Designing a nanobody against a Chitinophaga DUF493 protein

A leucine at the very end of the chain is the landmark of this site on the target, a DUF493 domain-containing protein from Chitinophaga. The binder is a nanobody (VHH) modelled with several side chains gathered around that leucine. Every structure and effect described here comes from computation, and none has been measured.

Target sequence: MSTNANNANTGADPYENFRALLQKNVSFPCQYTFKFIVKVDDQKHDQVLAVFAGTDAQITENNSSQGKYRSFSVVVPVKDEEEVIRYYKEVSKIESVIML

Starting nanobody: QVQLVESGGGLVQPGGSLRLSCAASGFTFDFRRLSLMGWFRQAPGQGLEAVAAISLSGDIIYYADSVKGRFTISRDNSKNTLYLQMNSLRAEDTAVYYCAAPEPESDSNYGPWAYWGQGTLVTVSS

Structure prediction before any mutation:
Amino acid sequence: MSTNANNANTGADPYENFRALLQKNVSFPCQYTFKFIVKVDDQKHDQVLAVFAGTDAQITENNSSQGKYRSFSVVVPVKDEEEVIRYYKEVSKIESVIML
Amino acid sequence: QVQLVESGGGLVQPGGSLRLSCAASGFTFDFRRLSLMGWFRQAPGQGLEAVAAISLSGDIIYYADSVKGRFTISRDNSKNTLYLQMNSLRAEDTAVYYCAAPEPESDSNYGPWAYWGQGTLVTVSS
Repeated sequence: MSTNANNANTGADPYENFRALLQKNVSFPCQYTFKFIVKVDDQKHDQVLAVFAGTDAQITENNSSQGKYRSFSVVVPVKDEEEVIRYYKEVSKIESVIML
Repeated sequence: QVQLVESGGGLVQPGGSLRLSCAASGFTFDFRRLSLMGWFRQAPGQGLEAVAAISLSGDIIYYADSVKGRFTISRDNSKNTLYLQMNSLRAEDTAVYYCAAPEPESDSNYGPWAYWGQGTLVTVSS
């Protein structure tokens, strides 16, 4: 059975340290750059891009270091650290995507 | 539970070199469970940028376009240490550099980045 309503503060939140880093070091609102790595012949690229559909995101594709993977960047306006984390959570639902 | 401590930052002239180190430790810690590690940086007034990442076996290596050919990421799994060799440094490389790792048991997505070091400052100035 899942824990109750205040479970996010007990060290169960995998984003706790990242949220703190963002709050300390990033001035919001800002243009945030997400970086993703997928296998070259894997159709995950389009699934990641769909997460950002309807945003003002700008997307840049880069070559992989060894030809088996490709990286790409998504630059999108975000108002706070919770929007950054929300995008990470949405992309995390896509199997086999490396989120930098 | 996992602690990451960066070192090797400092002041260097353009064209110079620095080597950053990140020592990983923790009670009951097994470095081999860190399937991916990375270096991130934050320049003044900018967002957080992924600089380089390396998998446990080294079969996945990522570099930002801005550093390709100049920076080399490596890890020594016997010493629980991640490295970033930075050559041909430029003023735009000035930033606080952070070592990061995901939860040791995270799935194939290699995120979220749960563990972060305190950062080490690199200043490239003539």

Numbering is sequential along each chain and follows no antibody scheme. Residues belong to the binder unless marked as the target's. At the start, F40, A50, Y62 and W113 surround the terminal leucine, target L100, while framework residues L48, Y98 and W116 meet a helix at target L21. Each design is built from, and compared with, the best so far, called the parent sequence.

With I60T, is the binder predicted to become less sticky toward the target?

Result: No, it is predicted to be about equally sticky, and the parent sequence stays. I60 in CDR2 rests against target Y69 and I98, whereas the smaller, more polar threonine makes no lasting contact. Neighbouring I61 picks up target I37 and I98, which may compensate.

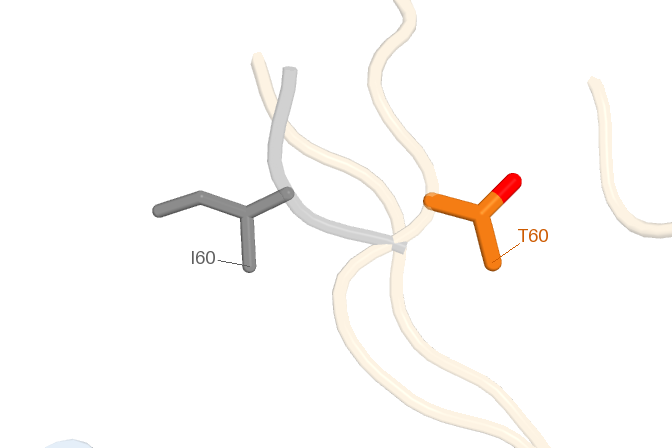
I60T is shown with the old binder laid onto the new pose, the old side chain gray and the new orange; target residues, blue in close-ups, are too distant to appear here. These views use one predicted model apiece and draw its polar contacts as dashes; the description keeps to bonds found in a majority of the models.

Could I60E weaken the interaction with the target?

Result: Unlikely; predicted binding stays similar, and I60 is kept. Glutamate only grazes target Y69, while D65 gains a hydrogen bond to target N62. The packing supplied by isoleucine appears dispensable in this setting.

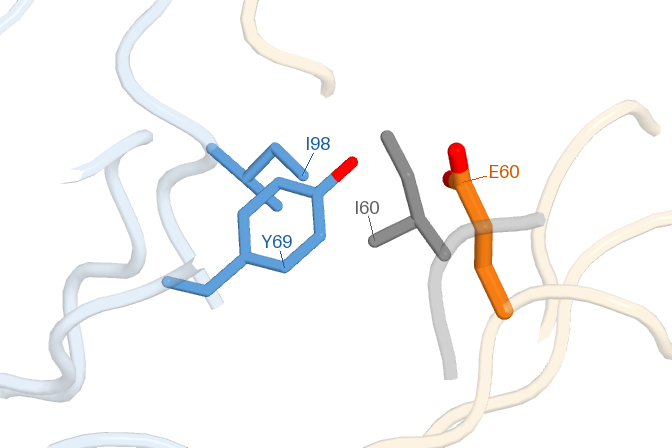
I60E is shown with target Y69 and I98.

Consider W113L. Does it raise, lower, or preserve predicted binding?

Result: It raises predicted binding greatly, and this design becomes the parent sequence. The CDR3 tryptophan lies against target L100 and hydrogen bonds to the backbone of target M99. Leucine only brushes these residues and target F18, but the binder shifts, bringing Y110 against target S96 and V97 and letting E103 hydrogen bond to target N17. A smaller hydrophobic side chain may let the surfaces settle together better, even at the cost of a hydrogen bond.

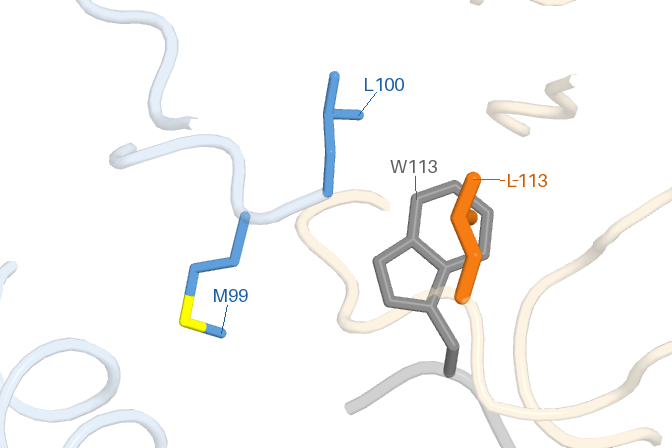
W113L is shown with target M99 and L100.

Is the S57D+P102A+N109D version expected to be a better binder than the parent sequence?

Result: Yes, it is predicted to be the better binder, and all three substitutions carry forward. Position 57 in CDR2 and positions 102 and 109 in CDR3 make no stable target contact before or after. As the binder repositions, L48 and Y98 meet target L21 and P112 meets target P14, while the recent gains at E103 and Y110 disappear. The benefit seems indirect and cannot be assigned to one substitution.

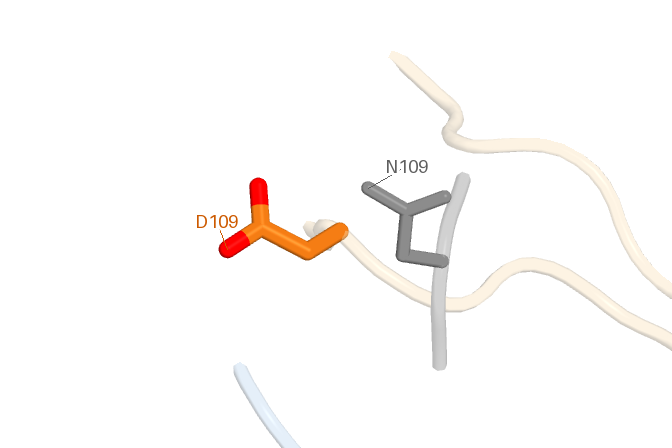
N109D is shown with the old binder laid onto the new pose and no target residue near enough to draw.

With L36W, does the modelled binder become less sticky toward the target?

Result: Yes, it is predicted to be far less sticky, so L36 stays. This CDR1 leucine lightly touches target I98 and L100, whereas tryptophan presses against target I98, M99 and L100. The added contacts do not explain the decline, though the large ring may crowd the target's tail.

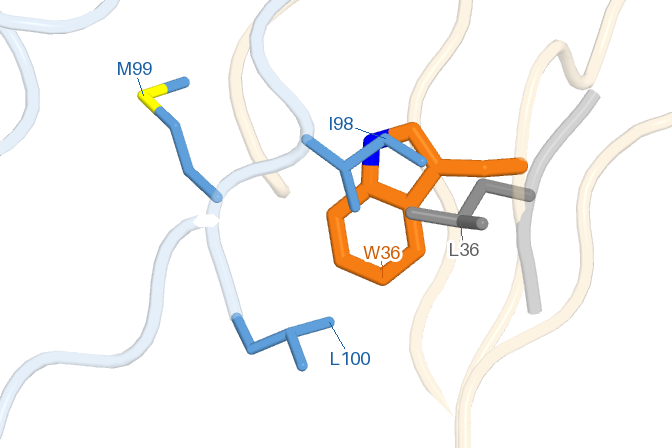
L36W is shown with target I98, M99 and L100.

Could I60L+A114Q weaken the interaction?

Result: Yes, it is predicted to weaken it, and neither substitution is kept. Leucine at 60 retains target Y69 but trades target I98 for I37. In CDR3, A114 sits against target P14 and hydrogen bonds through its backbone to target N17; glutamine loses both and merely grazes target N9. The binder shifts, and P112 leaves target P14 and Y15. The earlier tolerance at 60 casts suspicion on A114Q, but this design does not isolate it.

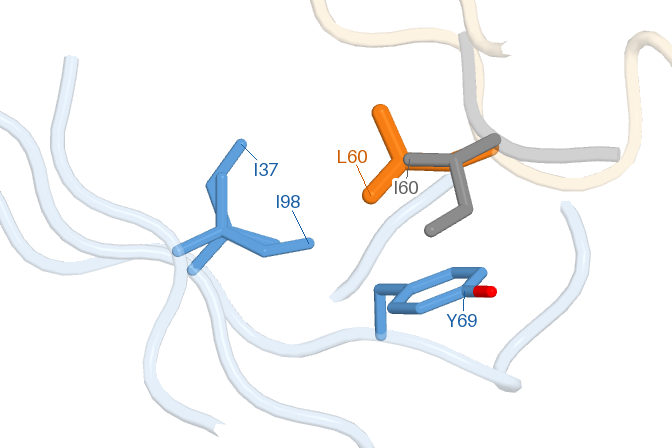
I60L is shown with target I37, Y69 and I98.

Consider A53V+E105D+D107S. Does it raise, lower, or preserve predicted binding?

Result: It lowers predicted binding sharply, and the parent sequence stands. A53 in CDR2 nestles against target L100, yet the larger valine hardly reaches it in the shifted complex, perhaps because its branched side chain fits poorly. In CDR3, position 105 has no steady contact either way, and 107 remains marginal. Their shares of the loss are unknown.

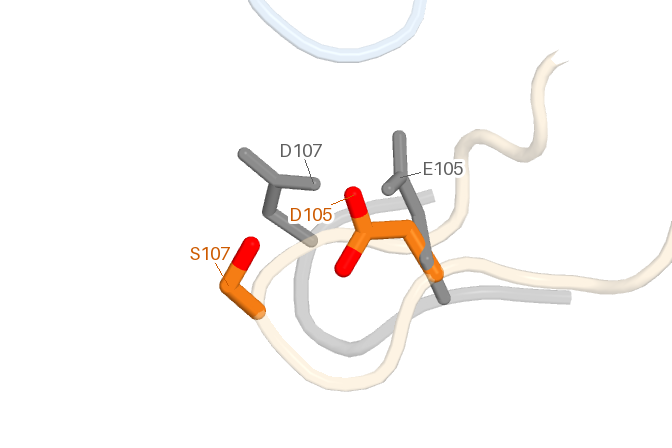
D107S and E105D are shown with the old binder laid onto the new pose and no target residue near enough to draw.

Is the L36I+P112W+L113I version expected to bind better than the parent sequence?

Result: No, it is predicted to be a far poorer binder and is set aside. In the parent sequence, P112 lies against target P14 and Y15, L113 now rests on target L100, and L36 skims the same tail. The new design cannot be placed reliably, so its contacts are unknown. Replacing a compact, rigid proline with tryptophan could disturb CDR3, but either isoleucine may also contribute.

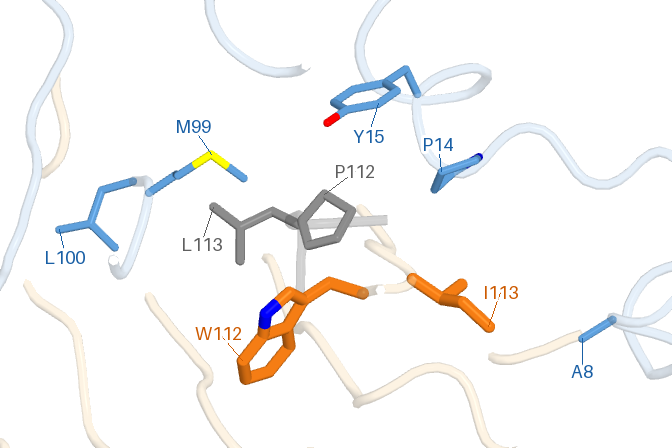
P112W and L113I are laid onto the earlier design's pose, with target A8, P14, Y15, M99 and L100.

With A53I+S108E+Y110N, is the binder predicted to become less sticky?

Result: Yes, much less sticky in the prediction, and nothing carries forward. Isoleucine at 53 keeps target L100 and adds target I37. In CDR3, glutamate at 108 loses a faint contact with target V97, and asparagine at 110 gives up the tyrosine's packing against target I98. The binder moves, gaining a salt bridge from D57 to target K68 but losing the contacts of L48 with target L21 and the Q42 hydrogen bond to target N25. Those losses may outweigh the gains.

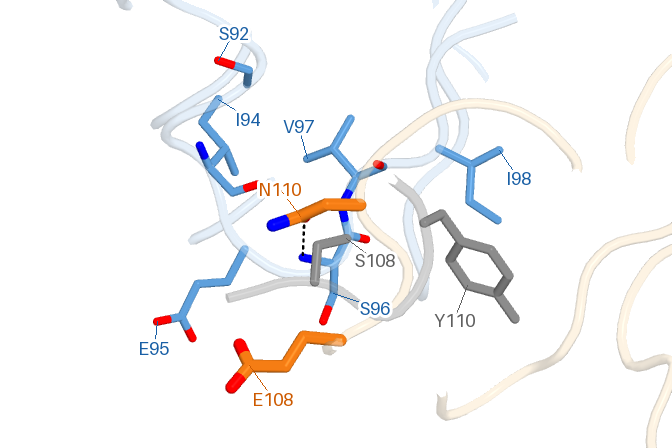
Y110N and S108E are shown with target S92 and I94 through I98.

Could Y62Q+D107W weaken the interaction?

Result: Yes, it is expected to weaken it greatly, so the parent sequence stays. Y62 in CDR2 spans target K35, I37, S71 and L100 and hydrogen bonds to that lysine. Glutamine retains only target I37. Tryptophan at 107 reaches target I98, but I60 and Y110 lose it as the binder shifts. Removing the broad tyrosine ring is a plausible cause, although the two effects cannot be separated.

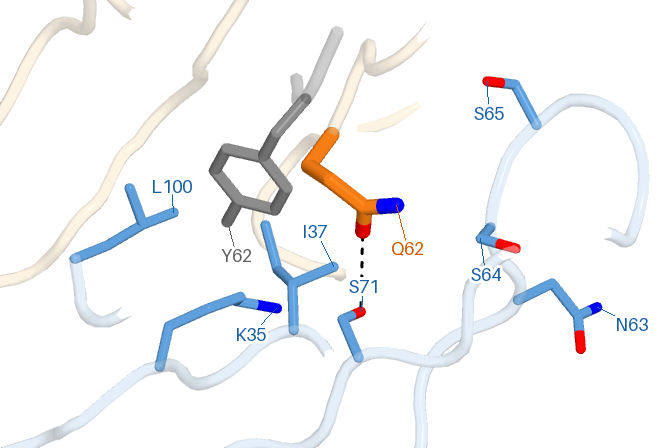
Y62Q is shown with target residues including K35, I37, S71 and L100.

Consider E105R+S108D. Does it raise, lower, or preserve predicted binding?

Result: It raises predicted binding, and both substitutions enter the parent sequence. Where glutamate has no lasting contact, arginine lies against target S92 and hydrogen bonds to its backbone in a shifted pose. Arginine is long and can donate hydrogen bonds to a backbone carbonyl, which may explain the gain. Aspartate at 108 only skims target I94 through V97, but may contribute too.

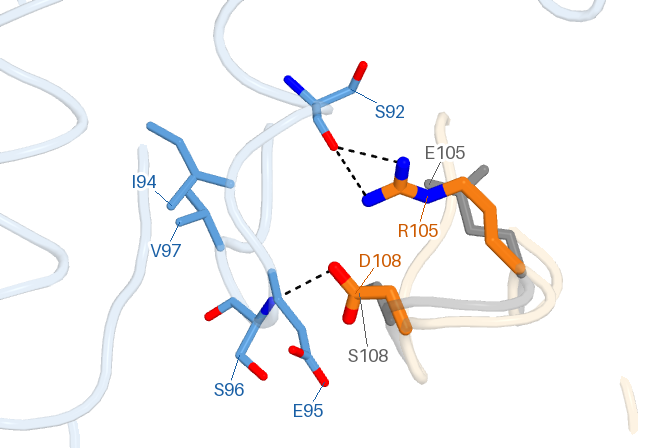
S108D and E105R are shown with target S92 and I94 through V97.

Is the P112A version expected to be a better binder than the parent sequence?

Result: No, it is predicted to be poorer, and P112 stays. Alanine keeps target Y15 but loses target P14, while D108 gains a backbone hydrogen bond with target S96. Proline's ring probably supplies both a nonpolar surface and a useful restraint on the loop.

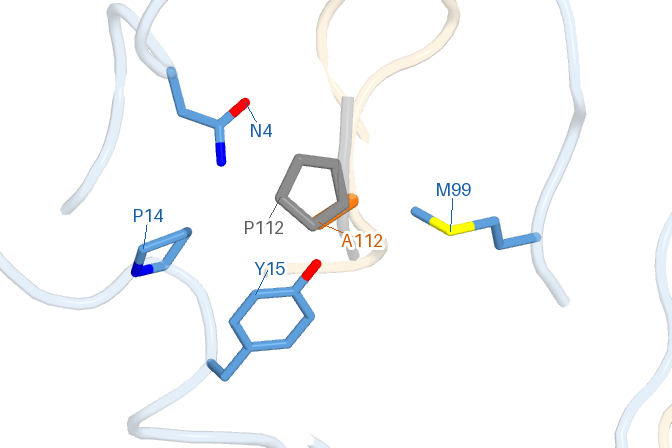
P112A is shown with target N4, P14, Y15 and M99.

With A114D, does the modelled binder become less sticky?

Result: Yes, it is predicted to be far less sticky, so A114 remains. The backbone hydrogen bond to target N17 survives, but positions 114 and 112 both lose target P14. The shift also separates L113 from target L100 and breaks the bond from R105 to target S92. A charged group likely suits the target's nonpolar proline much less than alanine's methyl does, consistent with the loss of that contact by polar glutamine.

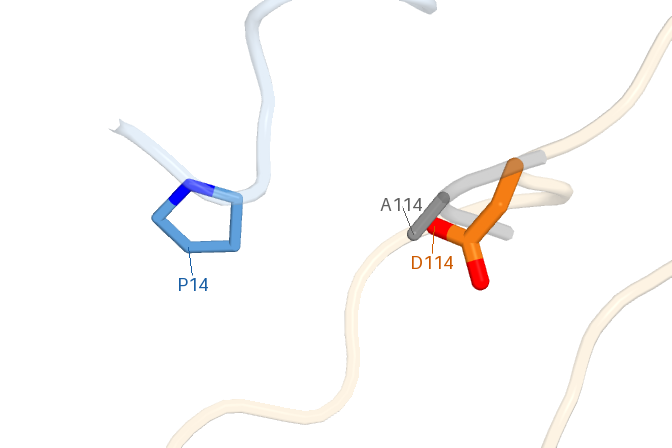
A114D is shown with target P14.

Could L113W weaken the interaction?

Result: Yes, it is predicted to weaken it, and leucine is kept. Restoring tryptophan recovers the hydrogen bond to the backbone of target M99 and retains target L100, while D108 gains a salt bridge to target K39. These contacts do not account for the decline, but leucine is now preferred to tryptophan in two different backgrounds.

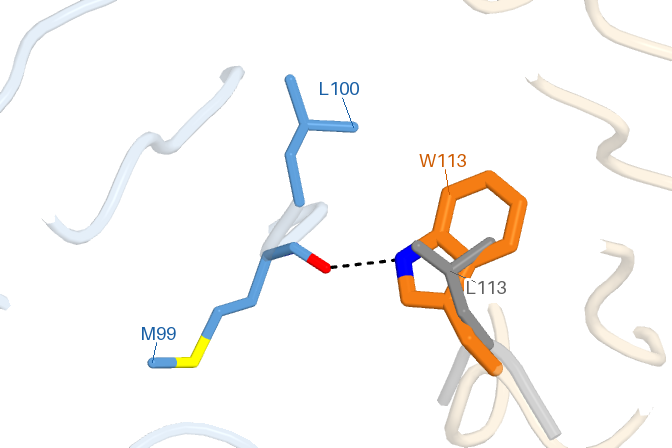
L113W is shown with target M99 and L100.

Consider D108Q. Does it raise, lower, or preserve predicted binding?

Result: It roughly preserves predicted binding, and the parent sequence is unchanged. Aspartate brushes the target loop from I94 to V97, and glutamine brushes only target S96. A negative charge seems unnecessary here, which points toward R105 as the source of the earlier paired gain without proving it.

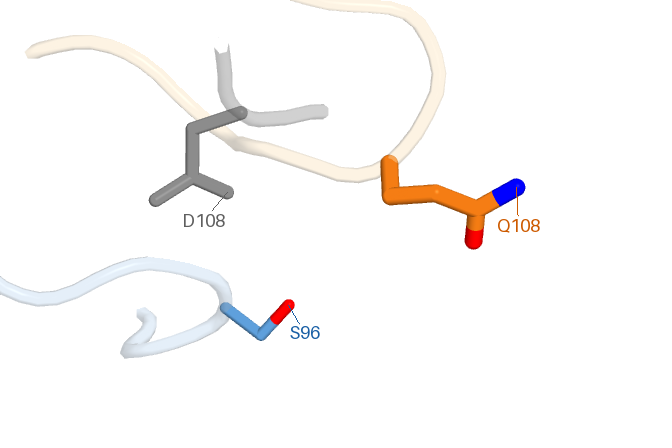
D108Q is shown with target S96, the old binder laid onto the new pose.

Is the D59G+R105E+L113P version expected to bind better than the parent sequence?

Result: No, it is predicted to be a far poorer binder and is not kept. Position 59 in CDR2 grazes target Y69 either way. Glutamate at 105 loses target S92, and although proline at 113 still meets target L100, its neighbours P112 and A114 leave target P14 as the binder moves. Both the missing arginine and a constrained backbone at 113 could matter.

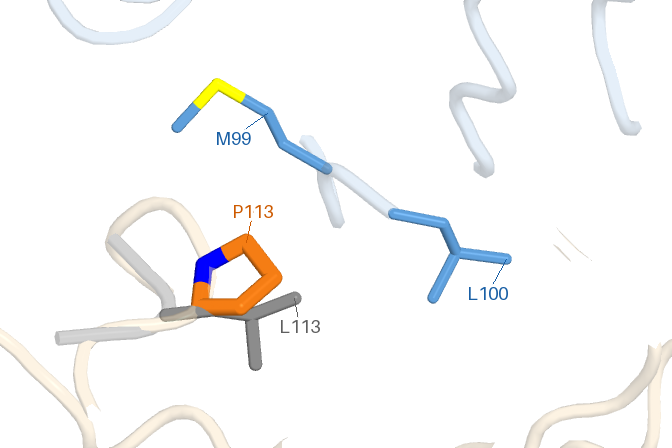
L113P is shown with target M99 and L100.

With Y62R, is the binder predicted to become less sticky?

Result: Yes, far less sticky by prediction, so Y62 stays. Tyrosine covers target K35, I37, S71 and L100, while the arginine design has no reliable placement. A flexible, positive side chain is probably a poor replacement for a ring lying beside a lysine and hydrophobic residues.

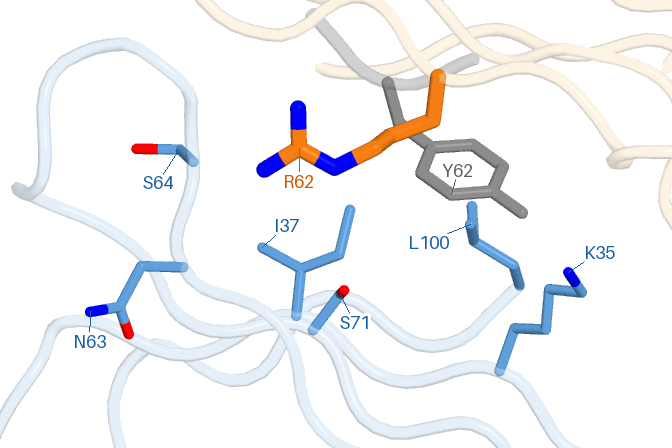
Y62R is shown with target residues including K35, I37, S71 and L100.

The best design overall carries S57D+P102A+E105R+S108D+N109D+W113L. It is predicted to bind far better than the starting nanobody, with a confidently modelled interface.

Final sequence: QVQLVESGGGLVQPGGSLRLSCAASGFTFDFRRLSLMGWFRQAPGQGLEAVAAISLDGDIIYYADSVKGRFTISRDNSKNTLYLQMNSLRAEDTAVYYCAAAEPRSDDDYGPLAYWGQGTLVTVSS

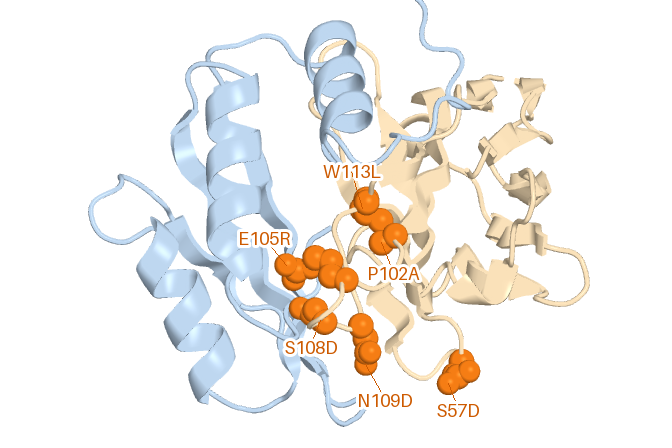
The final complex is shown with the target pale blue, the binder pale orange and the side chains that differ from the start as orange spheres.

The predictions favor a close-fitting hydrophobic surround for target L100, formed by F40, A50, A53, Y62 and L113. They prefer tyrosine at 62, where it also covers the target's strands, and leucine over tryptophan at both 36 and 113. Near target P14 they favor compact, nonpolar residues, proline at 112 and alanine at 114. Arginine at 105 reaching target S92, tyrosine at 110 against target I98 and alanine at 53 also appear favorable, though that evidence comes from combined substitutions. Framework residues Q42, L48, Y98 and W116, never varied here, supply nonpolar packing at target L21 and hydrogen bonds at target N25.

Positions 60 and 108 tolerate the polar replacements tried singly. The predictions argue against extra bulk beside the target's tail, arginine at 62 and aspartate at 114. They also caution against choosing a side chain for its contacts alone, since tryptophan at 36 or 113 touches the target more extensively than leucine yet gives weaker predicted binding.